The target was 7,8-dihydroneopterin aldolase from Hyphomicrobiales, an enzyme of folate biosynthesis.

Target sequence: MSDRIFLRGVQVHGRHGVFEEERRLGQRFIFDVDYWLDASVPARTDDVASSVSYADIHAAIVEIGAGEPVALLETLAENLAQTILGRFPAIEQVRIEVHKPSAPIVGIFSDVGVEIIRRRP

Starting nanobody sequence: QWQLVESGGGLVQAGGSLRLSCTASGFTGIIMSMGWYRQTAGNEREWVAFIYNDGDLDYADSVKGRFTISRDNAKNTVYLQMNSLKPEDTAVYYCATLVLDGDDGYDYWGQGTPVTVSS

The predicted pose of the binder on its target:
């Protein structure tokens, strides 16, 4: 049985998009991340070293979200998922939701985004 | 032909305030965002604050709580109210906008307005 830890609404200024102008100016991106692990040991010992801190996950979100630009939201989410799974062996599964509410699309909409779920092979 | 005209820069003592303005004119297409970058000598331009066409705001962590961006839609003008200024706020401030015209995106930049904050 896996336990879930989550972060909601992590806002990052990033330069992702298909337009070169987006890559120069940037815009807001909003990340929701869930990760699954066995939290029974840290819950018993009250020892952050035996868990994966949401502060470390937040740092990964900022690093990827404000880092090297990519064209597609799917690529951004995949890069973040693979970074999290690669750095934190204790994590069994991650869910990543990326929002791009200011996407330069003509029309009326509230939000656009992607959700992915990735498990350790 | 697109123009962004900045004003309001100058010299101010630490703890003081300045108000920058940027007016967009001569455009076709839709302004998706307008905002401010700043640049110190030898460094890349750093984003400061943006306002998006839905009215949402975005601030760099270094200026949150001290700077306020606002927009006058009738004039296509954005303002940056800069309070509690610090010497590290010294930079050339650039207005920038992202415009969507059909399927093509364009960015436009002002000439820059210098801000100097003395200790």
């Amino acid at each position: 049985m896996s336990d879930r830890i989550f972060l909601r609404g992590v806002q990052v200024h990033g330069r992702h998009g298909v337009f070169e102008e987006e890559r120069r100016l940037g815009q807001r991106f909003i990340f929701d991340v869930d990760y699954w692990l066995d939290a029974s040991v840290p819950a018993r010992t009250d020892d952050v070293a035996s868990s994966v801190s949401y502060a470390d996950i937040h740092a990964a979100i900022v690093e990827i979200g404000a880092g090297e630009p990519v064209a597609l939201l799917e690529t951004l989410a995949e890069n973040l998922a693979q970074t999290i799974l690669g750095r934190f062996p204790a994590i069994e599964q991650v869910r990543i939701e990326v929002h791009k509410p200011s996407a330069p699309i003509v029309g009326i909409f509230s939000d656009v985004g992607v959700e992915i779920i990735r498990r350790r092979p | 032909q697109w123009q962004l005209v900045e004003s309001g820069g100058g010299l101010v003592q630490a703890g003081g305030s300045l108000r920058l303005s940027c007016t967009a004119s001569g455009f076709t297409g839709i302004i998706m965002s307008m905002g401010w970058y700043r640049q110190t000598a030898g460094n890349e331009r750093e984003w400061v604050a943006f306002i998006y066409n839905d009215g949402d705001l975005d601030y760099a962590d270094s200026v949150k709580g001290r700077f306020t961006i606002s927009r006058d839609n009738a004039k296509n003008t954005v303002y940056l109210q800069m309070n509690s200024l610090k010497p590290e706020d010294t930079a050339v401030y650039y207005c920038a906008t992202l415009v969507l015209d059909g399927d093509d995106g364009y960015d436009y930049w002002g000439q820059g307005t210098p801000v100097t904050v003395s200790s």

The target's site comprised helical residues E21, E22, R24 and L25, strand residues Q11 to H13, Q27 and R28, and loop residues F19 and S102 to V106. Numbering ran sequentially along each chain, without an antibody scheme.

Nothing here was measured; structures and outcomes alike were computed. Each candidate was made from the incumbent, the best design so far, and its mutations were kept only if it became the new incumbent.

## Candidate 1

D to L at position 107 replaced a CDR3 aspartate that salt-bridged target R24 and lay against L25 and the like-charged E21. There was reason to expect weaker binding. No reliable pose emerged, but losing the bridge plausibly cost more than relieving the repulsion gained.

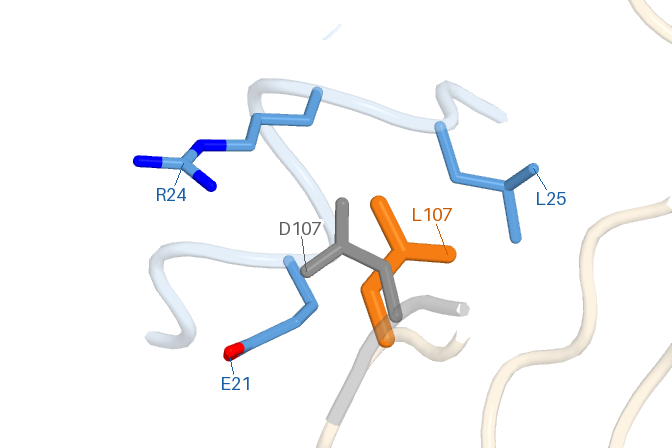
D to L at position 107, with the old side chain gray, the new one orange, and target E21, R24 and L25 blue. Each close-up shows one of several predicted models, with close polar atoms joined by dashes; only those that persist from model to model count as bonds in the text.

## Candidate 2

Y to I at position 52 came with D to N at position 56 and G to L at position 105. In CDR2, Y52 had contacted target Q27, R28 and S102 and hydrogen-bonded to R28's backbone, while D56 salt-bridged R28. CDR3's G105 had grazed target F19 and E21. For this combination, the prediction was looser binding. The pose was uncertain, and no single mutation could be blamed.

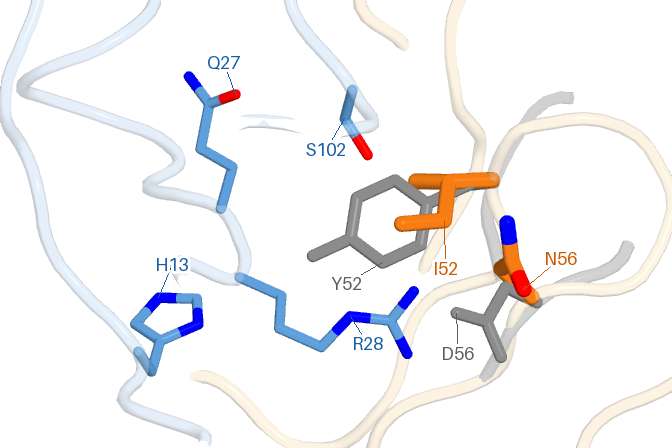
Y to I at position 52 and D to N at position 56, near target Q27, R28 and S102.

## Candidate 3

Y to W at position 52, Y to R at position 106 and D to T at position 107 altered partners of target R28 and R24, plus a CDR3 tyrosine that brushed target E21. The mutations compromised predicted affinity. Without a dependable pose, the cause remained unresolved.

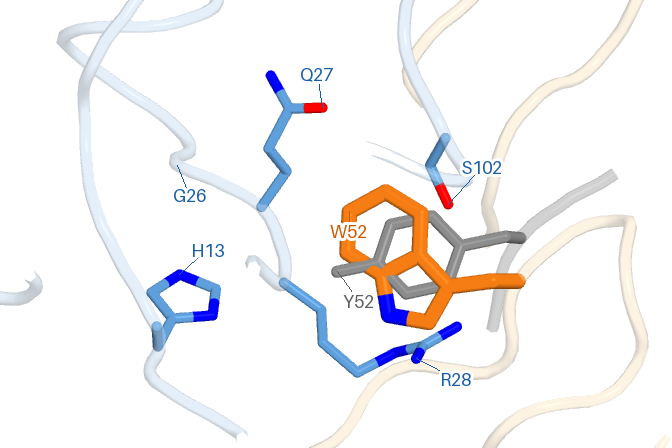
Y to W at position 52, near target Q27, R28 and S102.

## Candidate 4

Y to F at position 106 removed the hydroxyl from a residue that scarcely reached target E21. Carrying it, the binder formed a modelled interaction that roughly matched the incumbent's. Phenylalanine kept the faint contact, suggesting a dispensable hydroxyl.

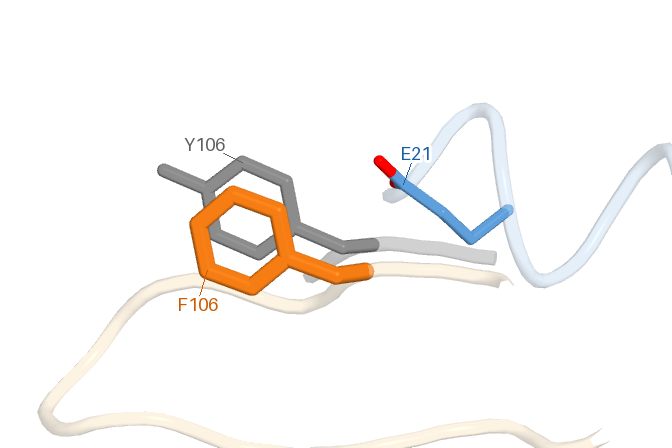
Y to F at position 106, beside target E21.

## Candidate 5

D to V at position 56 removed a carboxylate paired with target R28. The model said interface strength was about unchanged. Valine still rested against R28, although binder I30 lost target V106. The bridge seemed expendable, perhaps because binder D54 supplied another.

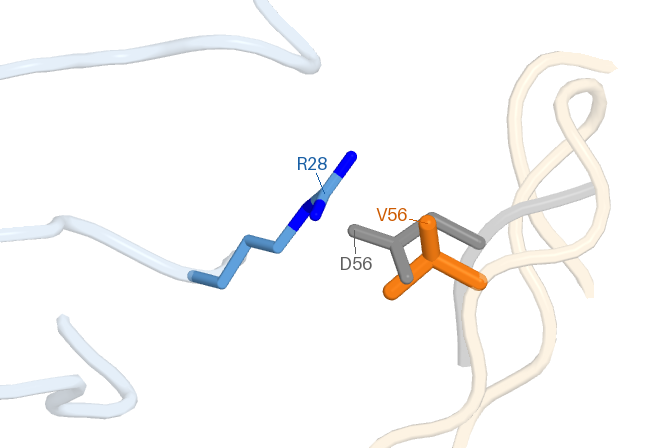
D to V at position 56, beside target R28.

## Candidate 6

Y to H at position 106 exchanged the ring skimming target E21. Binding was expected to be neither stronger nor weaker. Histidine touched E21 just as lightly, so the type of ring apparently mattered little.

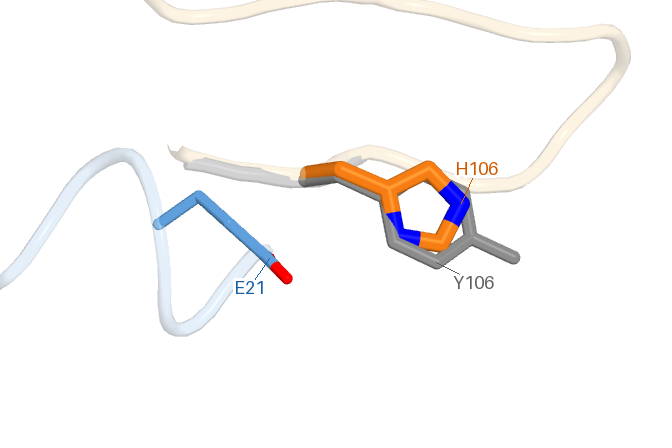
Y to H at position 106, beside target E21.

## Candidate 7

D to H at position 107 replaced the aspartate set among target E21, R24 and L25. This binder was predicted to hold the target more loosely. It could not be placed confidently, but histidine, like leucine, offered no negative charge for R24, a likely explanation.

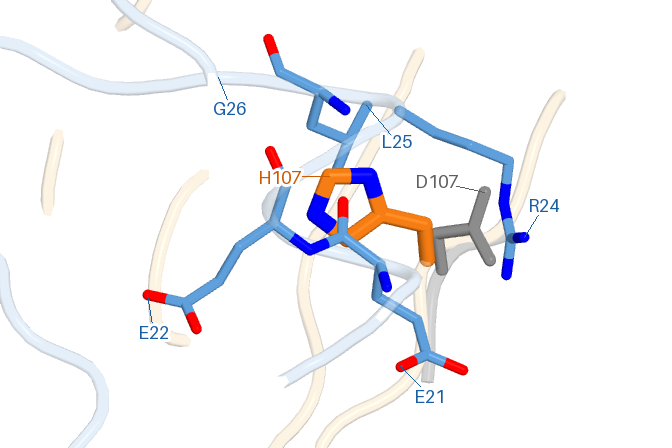
D to H at position 107, overlaid on the earlier pose with target E21, R24 and L25.

## Candidate 8

Y to T at position 106 put a small polar side chain where the ring had grazed target E21. The mutation boosted predicted affinity, and this candidate became the incumbent.

Threonine also only grazed E21, but binder L57 gained a backbone hydrogen bond with target Q11. Binder D107 lost its close approach to E21's charge and its packing against target R24, and binder I30 lost target V106. The benefit may have been indirect, with the loop settling differently without a ring.

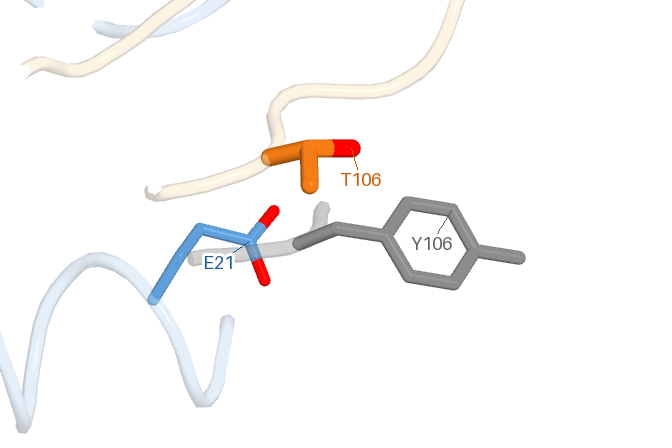
Y to T at position 106, beside target E21.

## Candidate 9

T to K at position 106 added positive charge where threonine lightly touched target E21. With lysine, the computed interaction about equalled the incumbent's. Binder D107 regained packing against target R24, but lysine formed no salt bridge with E21, consistent with a peripheral position.

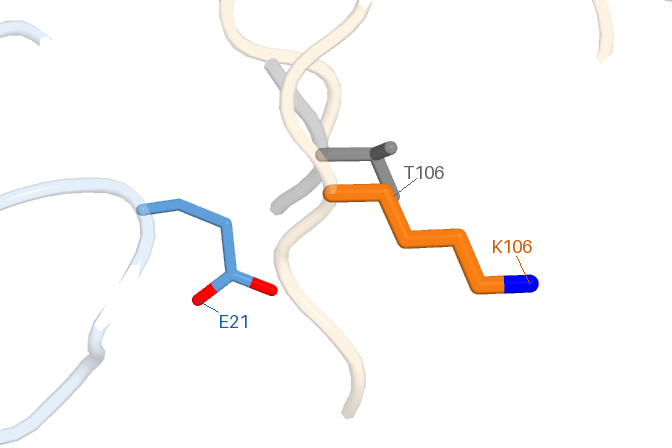
T to K at position 106, beside target E21.

## Candidate 10

Y to L at position 52 removed the tyrosine lying against target Q27, R28 and S102. The model said this greatly weakened the interface. No trustworthy pose remained; leucine probably could replace neither the flat ring nor its hydrogen bond to R28's backbone.

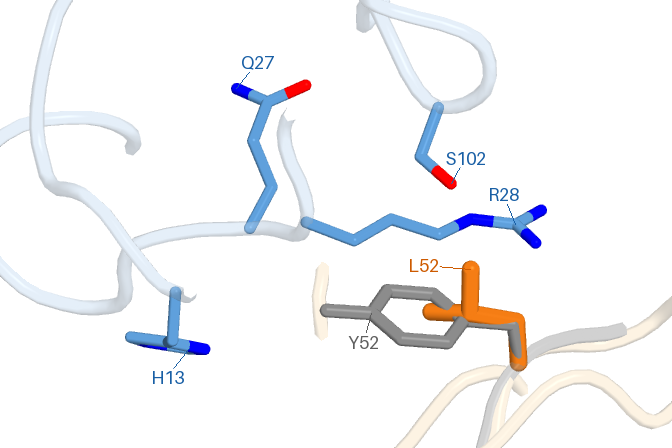
Y to L at position 52, overlaid on the earlier pose with target Q27, R28 and S102.

## Candidate 11

Y to F at position 52, beside target R28, accompanied L to I at position 98 and L to D at position 100. In CDR3, L98 had contacted target E21 and L25, and L100 target P104 and V106. There was reason to expect far weaker binding. The pose was unresolved, so the missing hydroxyl, altered branching and charge facing a nonpolar loop all remained suspects.

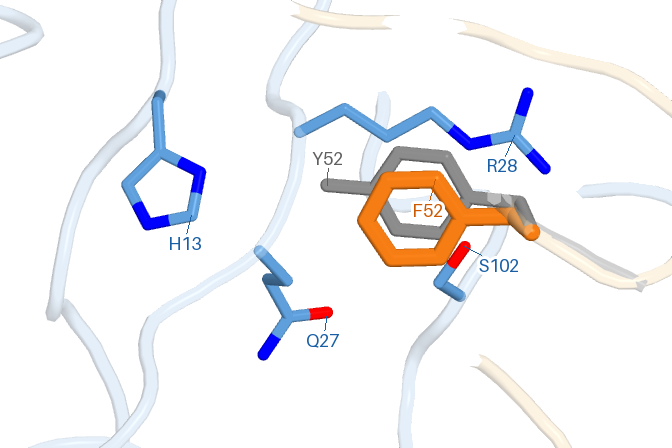
Y to F at position 52, overlaid on the earlier pose with target Q27, R28 and S102.

## Candidate 12

D to E at position 56 lengthened an acid bridging to target R28. This binder was predicted to bind much like the incumbent. Glutamate leaned on R28 without the bridge, which again looked optional, and binder D107 regained packing against target R24.

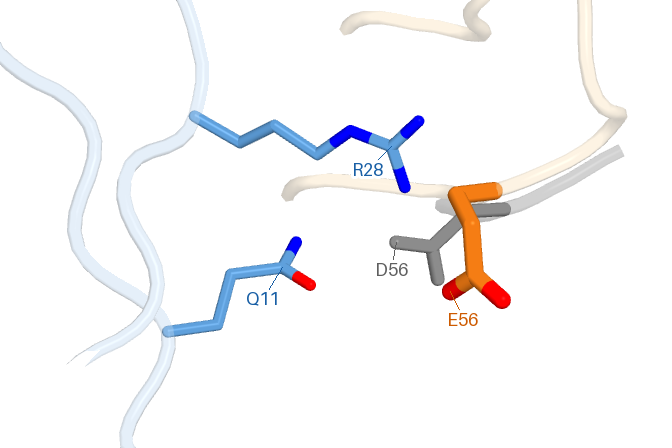
D to E at position 56, near target Q11 and R28.

## Candidate 13

D to T at position 58 joined L to D at position 98 and G to A at position 105. CDR2's D58 had skimmed target Q11 to H13 and R28, L98 had rested on target E21 and L25, and G105 had grazed E21. Together the mutations reduced predicted affinity. No pose was convincing; an acid near E21 and the nonpolar L25 was one possible cause.

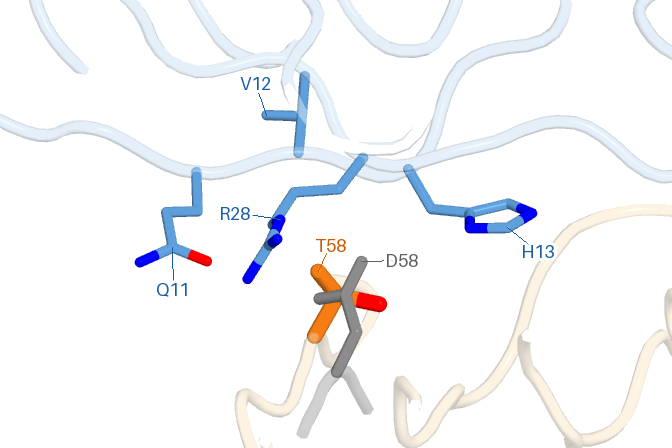
D to T at position 58, near target Q11, V12, H13 and R28.

## Candidate 14

F to Q at position 50 replaced a CDR2 ring pressed against target H13 and L25. Carrying glutamine, the binder formed a far stronger predicted interaction and became the incumbent. Q50 only brushed H13, while binder Y52 lost its packing with target Q27 and binder L57 its hydrogen bond with target Q11. These contacts did not explain the gain.

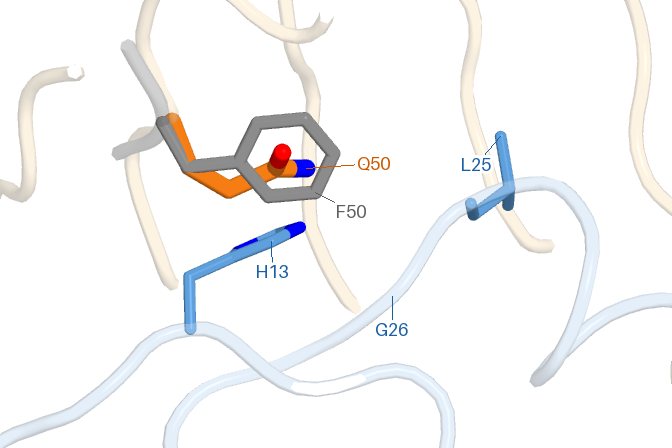
F to Q at position 50, near target H13, L25 and G26.

## Candidate 15

M to R at position 32 came with D to E at position 56 and D to Y at position 104. CDR1's M32 had grazed target S102 and A103, D56 had bonded to target Q11 and R28, and CDR3's D104 had no lasting contact. The model said interface strength stayed about level.

Binder R32 contacted target S102 and F109 and hydrogen-bonded to the backbone of target A103, I105 and G107. Binder E56 only skimmed Q11 and R28, and Y104 found no stable partner. Gains and losses may have cancelled.

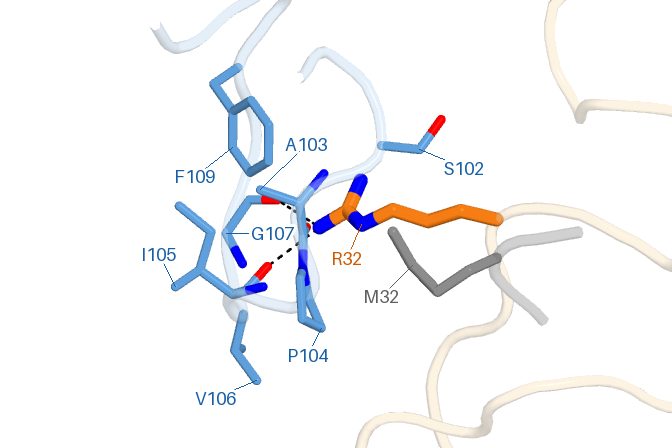
M to R at position 32, near target S102 to G107 and F109.

## Candidate 16

L to T at position 57, G to L at position 105 and T to K at position 106 changed marginal contacts, the first from CDR2 to target Q11 and the others to target E21. Stronger binding was expected, and this candidate became the incumbent.

Binder L105 nestled against target F19, E21, E22 and P104, while T57 and K106 stayed marginal. Binder Y52, A96 and L100 gained packing with target Q27, L25 and I105, respectively. Leucine plausibly filled space left by glycine, but it was never tested alone and had also appeared in the poorer candidate 2, which lacked Y52.

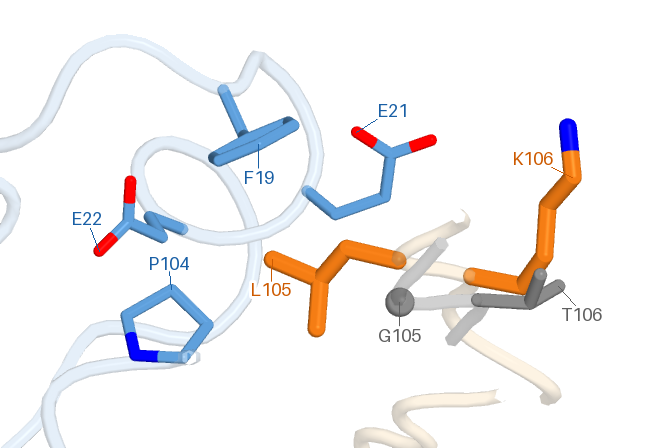
G to L at position 105 and T to K at position 106, near target F19, E21, E22 and P104.

## What the predictions favored

Candidate 16 was best overall, differing from the start by Q50, T57, L105 and K106. It was predicted to be far better than the starting nanobody, with moderate confidence in its interface.

Final sequence: QWQLVESGGGLVQAGGSLRLSCTASGFTGIIMSMGWYRQTAGNEREWVAQIYNDGDTDYADSVKGRFTISRDNAKNTVYLQMNSLKPEDTAVYYCATLVLDGDDLKDYWGQGTPVTVSS

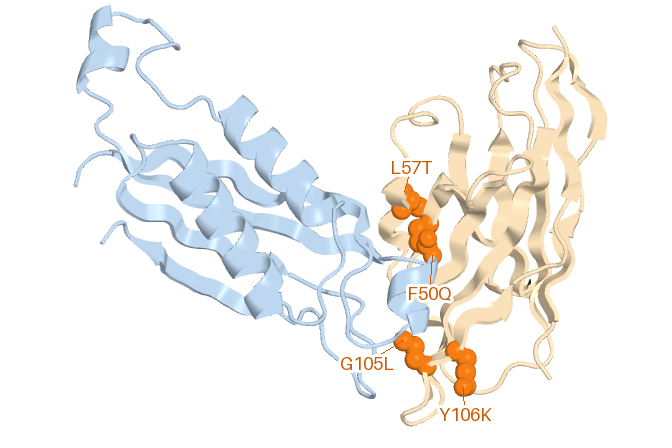
The whole final complex, with the target pale blue, the binder pale orange and side chains differing from the start as orange spheres.

The predictions favored keeping tyrosine at binder position 52 against target R28, with D54 nearby, and aspartate at 107 opposite target R24. Nonpolar packing carried much of the rest: binder Y37, A96, L98 and W109 surrounded target L25, binder W47 met target H13, and binder L100 covered target P104 to V106.

In the binder, they also favored glutamine over phenylalanine at 50, threonine or lysine over a ring at 106 and, tentatively, leucine at 105, while 56 tolerated valine or glutamate. They argued against replacing Y52 or D107 and, on the weaker evidence of combined mutations, against acids at 98 or 100.